# Side-chain swaps in a minibinder for a beta-lactamase family protein

The target, a beta-lactamase enzyme family protein from *Thermosyntropha lipolytica*, has the sequence: MISPSENMQGIMMIGFFIRPVLPRLYTLAVLLEQAGSGRIGLDEDYVLRAEDKYVQGTRVEGSGILKGMKPGKIYSYRELAYLMITASDNVAANIILDRIGFPIVNKNMLKYYFL

The starting binder, 67 residues long, has the sequence: DELRELRKALRLVSLARDFTDEVRRRGEEEGEPEKEEKARRNLRTLERLERAVRRRIARVERAEARQ

Backbone model:
Amino acid sequence: MISPSENMQGIMMIGFFIRPVLPRLYTLAVLLEQAGSGRIGLDEDYVLRAEDKYVQGTRVEGSGILKGMKPGKIYSYRELAYLMITASDNVAANIILDRIGFPIVNKNMLKYYFL
Amino acid sequence: DELRELRKALRLVSLARDFTDEVRRRGEEEGEPEKEEKARRNLRTLERLERAVRRRIARVERAEARQ
Repeated sequence: MISPSENMQGIMMIGFFIRPVLPRLYTLAVLLEQAGSGRIGLDEDYVLRAEDKYVQGTRVEGSGILKGMKPGKIYSYRELAYLMITASDNVAANIILDRIGFPIVNKNMLKYYFL
Repeated sequence: DELRELRKALRLVSLARDFTDEVRRRGEEEGEPEKEEKARRNLRTLERLERAVRRRIARVERAEARQ
């Protein structure tokens, strides 16, 4: 499996000056590619978990609504993508990154992807 | 090879652009100006990226044609 860092380098070398903004747009693009190939259902349900709000025990902070929602609420990946893009929802981004194969496993990655 | 990665990047930008334009239209239709404006800012970013990728593709294609 290609690491998130290696995959990001391949695309971001073209847009270095906007690197901090690109991670959410890149995450969106990869989700959509996998949905188009049938690996993910864009209307597939995801059940929000308490652990989705943390990376290595550090709370996923920032904008968005999912950090305040109770575990057990259900969202499609289409809705998660909408929240990621419109509300900069970092919990939604964390969920999507895990689903597409690039989980945030290190708290230092939070500032790379969400800030 | 570099052209393969650049063409993949162009496809990815196009996918993100289409989704973001749908988000823009939804914000306009639902009367959500903050969401609409955020989508417009993201579209401007994606358009700049698309142009940069296309320029790089053209440069690499010219260099390969000269072999």

The site is largely helical. Target Leu25, Leu28, Ala29, Leu32 and Ala81 offer nonpolar surface, alongside Glu33, Tyr82 and Thr86. The binder's first helix lies against the Leu28 to Glu33 stretch and Tyr82, while its second reaches Leu22, Leu25, Tyr82 and Thr86.

All structures and outcomes here are model predictions, untested by experiment. Each candidate is made from, and compared with, the best design so far, called the reference. Swaps are always in the binder.

## Lys38 to Ile and Ala52 to Arg

Together, these second-helix swaps are predicted to improve binding. Lys38 rests against target Thr86 and hydrogen bonds to Ser88; isoleucine gives up the bond but keeps the Thr86 contact, where its compact, nonpolar shape may suit the threonine methyl group. Neither residue at position 52 touches the target consistently. The credit cannot be divided, and both swaps enter the reference.

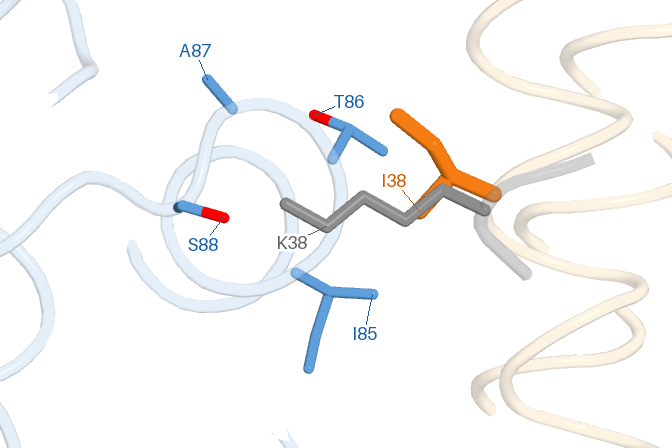
Lys38 to Ile near target Thr86 and Ser88, with the old side chain gray, the new one orange and target residues blue. These views use one predicted model apiece and draw its polar contacts as dashes; some don't hold up in repeat predictions, and the text doesn't count them.

## Leu15 to Arg and Lys35 to Leu

Predicted binding is greatly reduced by this pair. In the reference, first-helix Leu15 lies against target Leu32 and Glu33, and Lys35 meets Tyr82 and Thr86. The candidate cannot be placed reliably, so its contacts are unknown. A charge beside Leu32 could be costly, but either swap may be responsible.

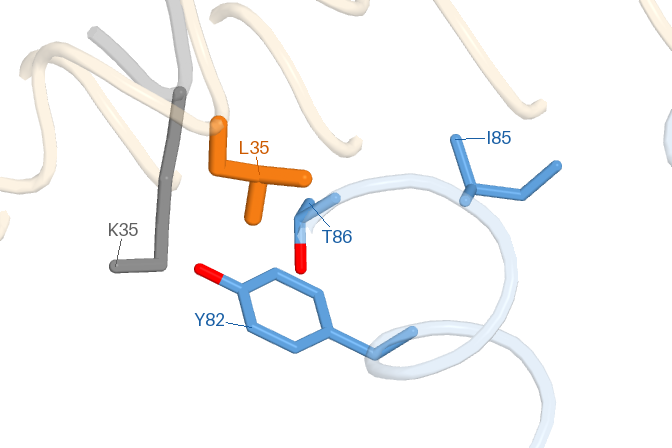
Lys35 to Leu beside target Tyr82, Ile85 and Thr86, with the candidate laid onto the reference pose.

## Leu12 to Arg and Arg26 to Glu

This first-helix combination is predicted to impair binding severely. Arg12 keeps leucine's contacts with target Ala29 and Glu33 and adds a salt bridge to Glu33, while binder Ala16 gains contact with target Leu28 and Ala29. Glu26, however, only grazes the target Tyr82 that arginine lay against. The new salt bridge evidently cannot offset what the pair costs.

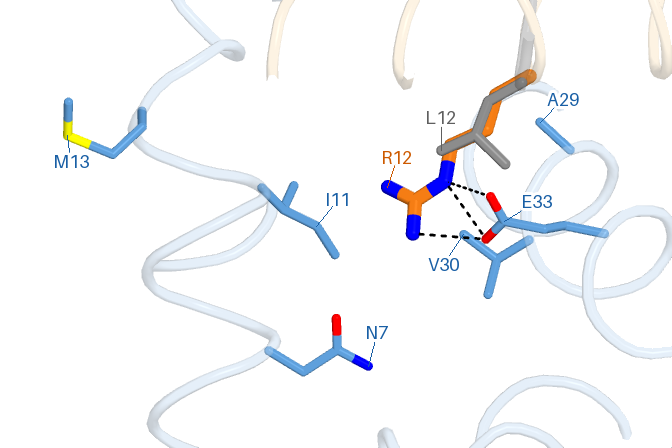
Leu12 to Arg near target Ala29, Val30 and Glu33.

## Thr20 to Val

Replacing this first-helix threonine is predicted to improve binding greatly. Both side chains only brush target Leu25 and Leu28, so the contacts alone do not explain the gain. Valine has nearly the shape of threonine, with a methyl in place of the hydroxyl, and removing a polar group beside leucines may be the benefit. Val20 joins the reference.

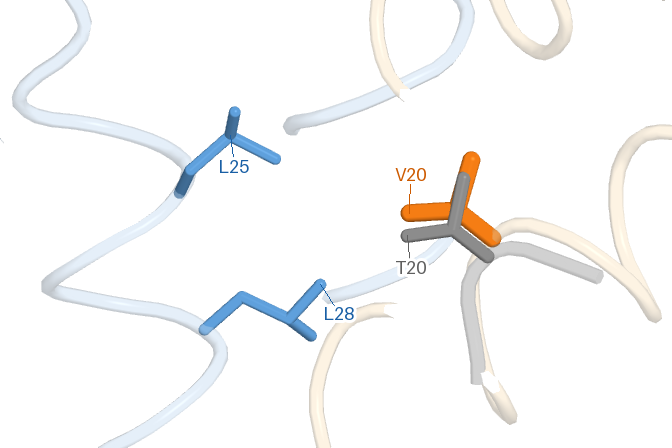
Thr20 to Val beside target Leu25 and Leu28.

## Ala9 to Met

With methionine here, predicted binding is essentially unchanged. Ala9, early in the first helix, has only a glancing contact with target Met13, and the longer side chain finds no lasting partner. Extra nonpolar surface presumably helps little unless the target covers it. The reference keeps alanine.

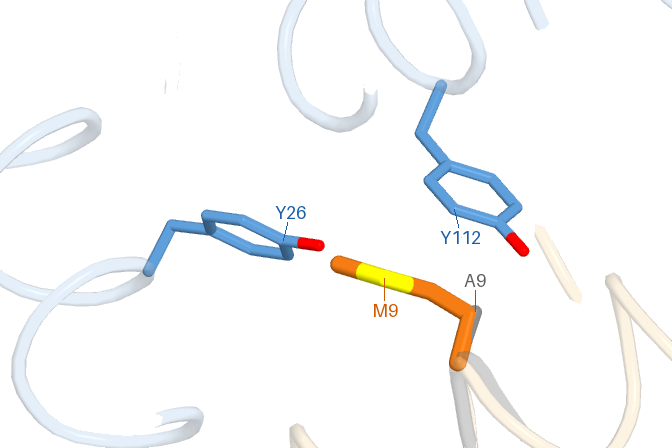
Ala9 to Met with target Tyr26 and Tyr112, the reference binder laid onto the new pose.

## Val20 to Ile and Leu49 to Ile

These swaps leave predicted binding about the same. Ile20 reaches target Leu28 more fully than valine does, whereas Ile49, in the second helix, loses the contact that leucine makes with target Phe17 in the reference. The effects may cancel, or both may be small. Neither swap is kept.

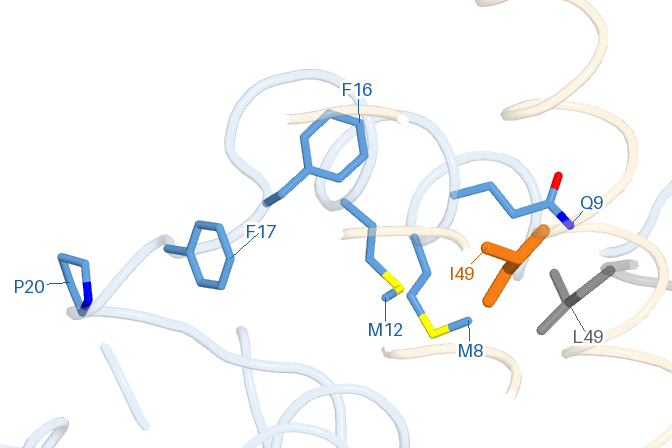
Leu49 to Ile near target Phe16, Phe17 and Pro20.

## Phe19 to Ile and Leu49 to Met

Predicted binding falls steeply for this candidate. First-helix Phe19 normally sits among target Leu28, Leu32, Ala81 and Tyr82, and Leu49 touches Phe17. No dependable pose emerges after the swaps. Isoleucine may be unable to fill the space of an aromatic ring, although the pair does not isolate that effect.

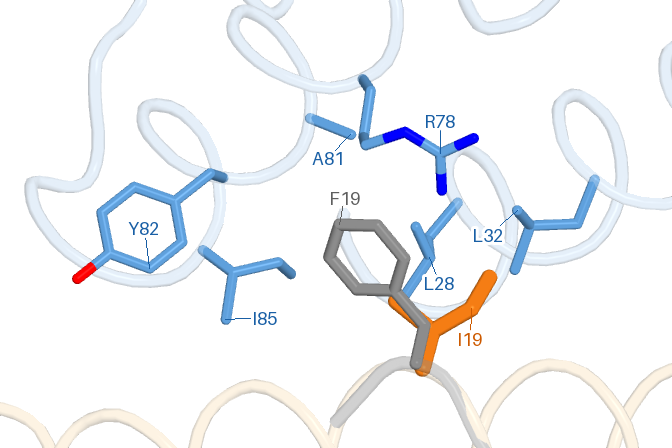
Phe19 to Ile among target Leu28, Leu32, Ala81 and Tyr82, with the candidate laid onto the reference pose.

## Ile38 to Leu and Arg52 to Met

The two swaps are predicted to impair binding greatly. Leu38 still meets target Thr86, and Met52 lies against target Ile18, whereas Arg52 only skims Arg19. The binder moves, and its Leu49 picks up target Phe16. The contacts do not account for the loss; new nonpolar contacts need not mean a better overall fit.

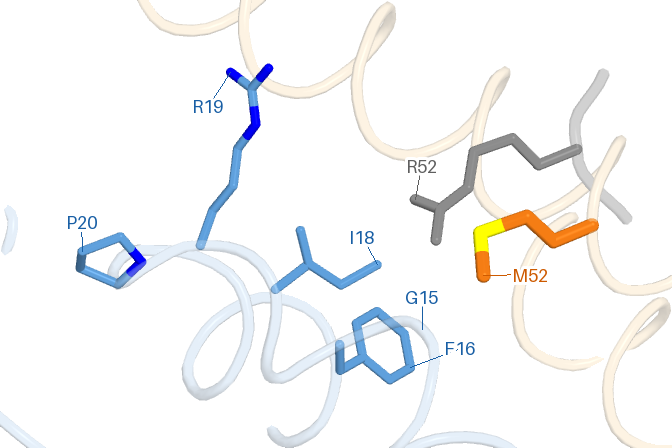
Arg52 to Met near target Phe16, Ile18 and Arg19.

## Arg52 to Met and Arg56 to Thr

Predicted binding is reduced when these second-helix arginines are replaced. Met52 trades a faint contact with target Arg19 for packing on Phe17, and position 56, previously without a regular partner, reaches target Ile14. In the altered pose, binder Arg11 forms a salt bridge with target Glu33, but binder Thr45 leaves target Leu25. Both candidates carrying Met52 move and fare worse, which casts suspicion on it without isolating it.

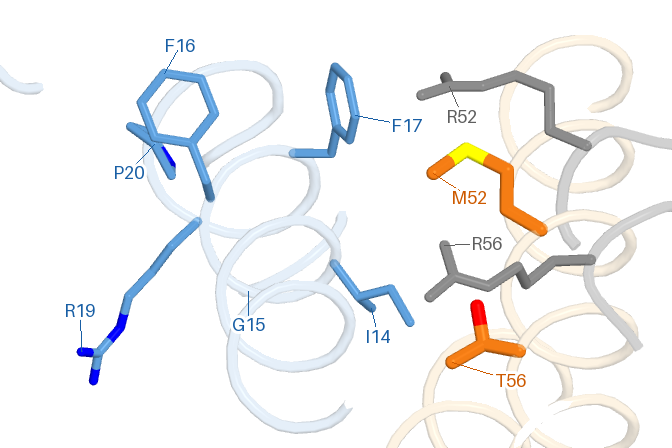
Arg52 to Met and Arg56 to Thr near target Ile14, Phe17 and Arg19.

## Leu46 to Gln

This single swap is predicted to impair binding sharply. Leu46, in the second helix, packs against target Leu25; glutamine scarcely reaches it, and the binder changes position. The side chains are of similar size, so the likely cause is a polar amide replacing hydrocarbon in a leucine-to-leucine contact.

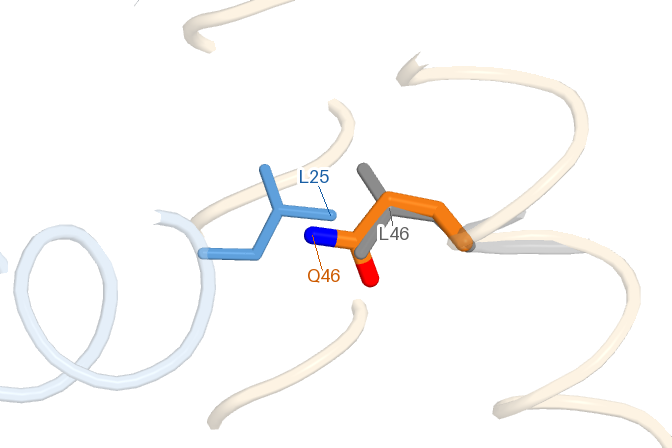
Leu46 to Gln beside target Leu25, with the reference binder laid onto the new pose.

## Leu49 to Ser

Serine makes no appreciable difference to predicted binding. The pose changes, and position 49 exchanges target Phe17 for Tyr113. Since a small polar residue is tolerated, the leucine's contact with Phe17 appears dispensable, in keeping with the earlier Ile49 candidate. Leu49 stays in the reference.

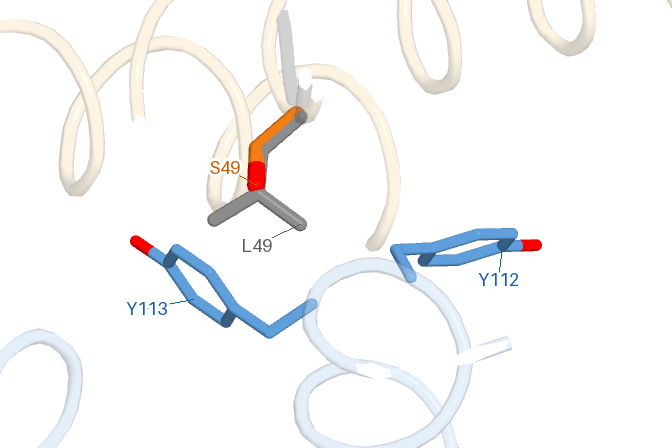
Leu49 to Ser near target Tyr112 and Tyr113, with the reference binder laid onto the new pose.

## Lys35 to Glu

Reversing this second-helix charge leaves predicted binding effectively unchanged. Glutamate keeps lysine's contacts with target Tyr82 and Thr86 and adds a hydrogen bond to Tyr82. An exposed hydrogen bond often just replaces one to water, which may explain the lack of gain. The reference retains lysine.

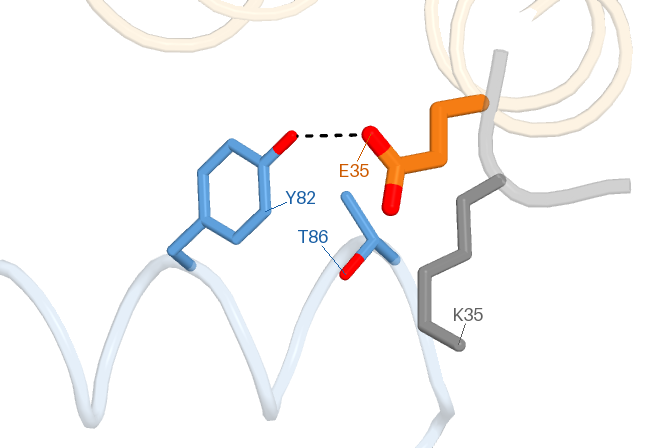
Lys35 to Glu beside target Tyr82 and Thr86.

## Arg26 to Val and Ile38 to Arg

Here predicted binding is much reduced. Valine loses arginine's contact with target Tyr82. Arg38 stays against target Thr86, as isoleucine does, and also hydrogen bonds to its backbone. As with Glu26, a shorter residue at position 26 accompanies a large loss, suggesting that reach to Tyr82 matters, but each candidate carries a second swap.

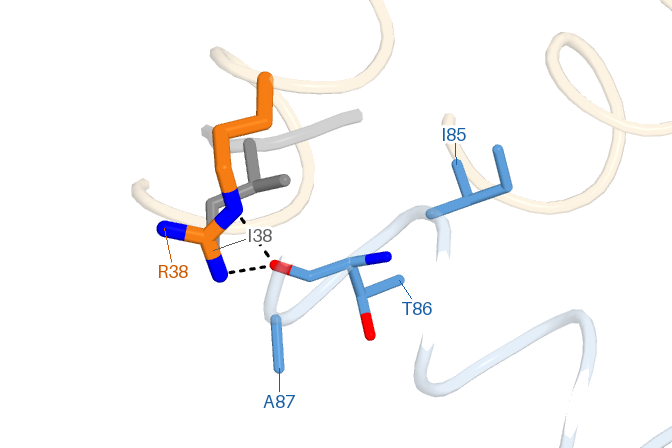
Ile38 to Arg near target Ile85, Thr86 and Ala87.

## Leu12 to Ala

Trimming this side chain is predicted to impair binding. In the current reference, Leu12 touches target Phe17, Ala29 and Glu33; alanine keeps only the last two. The binder resettles, with its Ala16 gaining target Leu28 and Ala29 and its Leu15 losing target Glu33. Leucine's bulk probably helps seat the first helix.

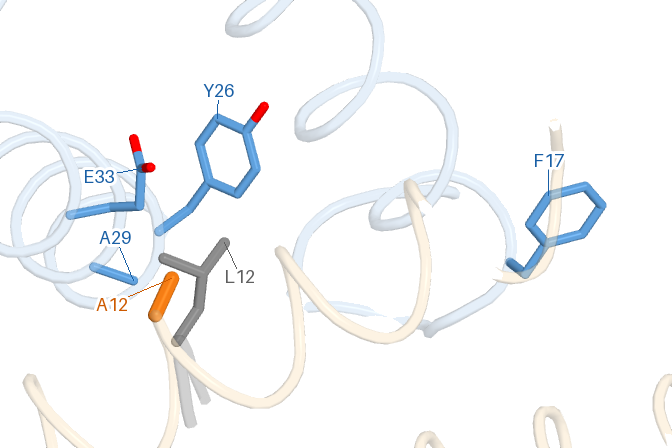
Leu12 to Ala among target Phe17, Ala29 and Glu33.

## Leu12 to Trp and Val23 to Asn

A large drop in predicted binding follows these first-helix swaps. Trp12 loses target Phe17, keeps Ala29 and Glu33, adds Val30 and Asn108, and hydrogen bonds to Glu33. Asn23 retains valine's contact with target Tyr82 and adds Thr86. The wider contacts do not explain the result. An oversized ring or a partly buried amide could each be at fault.

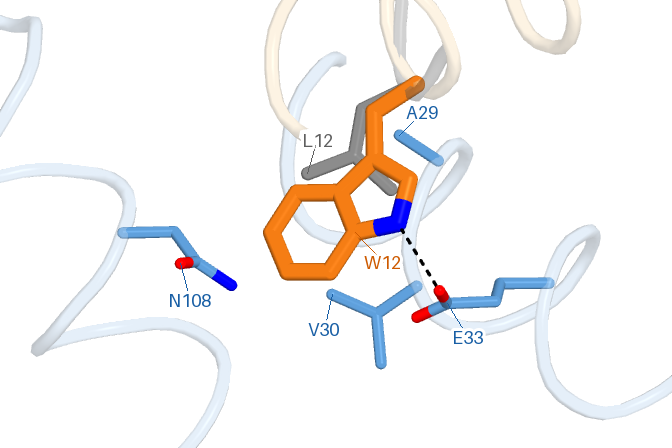
Leu12 to Trp near target Ala29, Val30, Glu33 and Asn108, with the reference binder laid onto the new pose.

## Phe19 to Trp

Enlarging the ring is predicted to impair binding drastically. Phenylalanine fits among target Leu28, Leu32, Ala81 and Tyr82, but the tryptophan candidate has no trustworthy placement. Taken with the Ile19 candidate, this suggests a pocket selective for size and shape, where being nonpolar or aromatic is not enough.

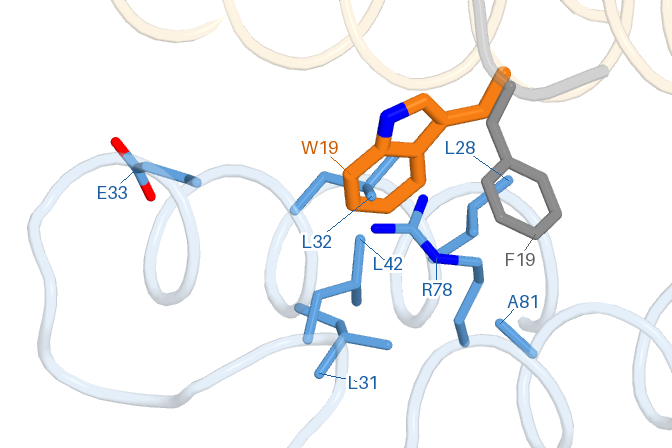
Phe19 to Trp among target Leu28, Leu32 and Ala81, with the candidate laid onto the reference pose.

## Leu15 to Glu

Predicted binding is greatly reduced by glutamate at this position. Leucine covers target Leu32 and Glu33; glutamate keeps only Leu32, and the binder is displaced. Repulsion from Glu33 may contribute. The candidate with positively charged Arg15 also fared badly, though with a second swap, so a preference for a nonpolar side chain fits both results.

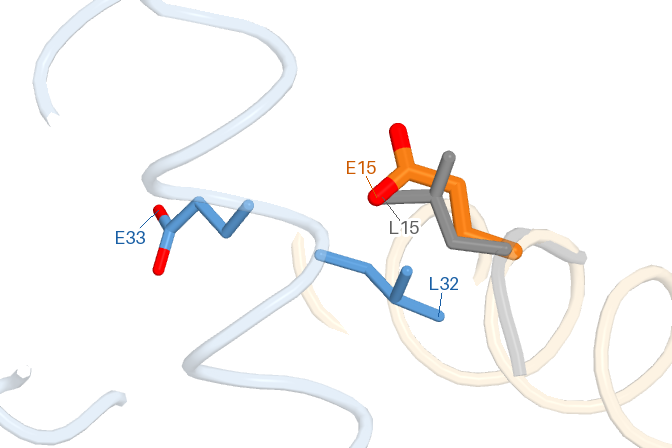
Leu15 to Glu beside target Leu32 and Glu33, with the reference binder laid onto the new pose.

## The resulting design

The best design carries Thr20 to Val, Lys38 to Ile and Ala52 to Arg. Its predicted binding is greatly improved over the start, and its interface is modelled with confidence.

Its sequence is: DELRELRKALRLVSLARDFVDEVRRRGEEEGEPEKEEIARRNLRTLERLERRVRRRIARVERAEARQ

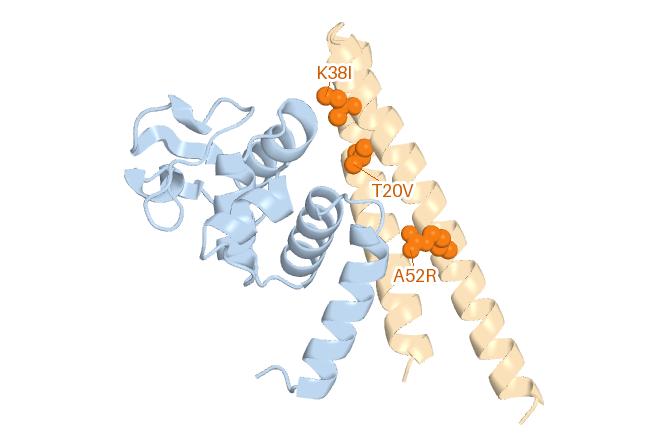
The final complex, with the target pale blue, the binder pale orange and side chains that differ from the start as orange spheres.

## What the target wants from a binder

The predictions favor a closely fitted nonpolar interface. Binder Phe19 occupies the pocket formed by target Leu28, Leu32, Ala81 and Tyr82. Binder Leu12 covers target Phe17, Ala29 and Glu33, Leu15 covers Leu32 and Glu33, and Leu46 meets Leu25. At binder position 20, beside target Leu25 and Leu28, valine is strongly preferred to threonine, and isoleucine appears tolerable.

Paired swaps give less certain support for keeping binder Val23 and the long Arg26 against target Tyr82, Ile38 against target Thr86, and arginine at position 52. Binder positions 9, 35 and 49 allow more freedom, accepting methionine, glutamate and serine respectively.

The changes to avoid are a larger ring at binder position 19, a charge at 15, a polar side chain at 20 or 46, and loss of bulk at 12. No candidate that adds a hydrogen bond or salt bridge to the target improves predicted binding, so the predictions favor preserving the nonpolar fit over adding polar contacts.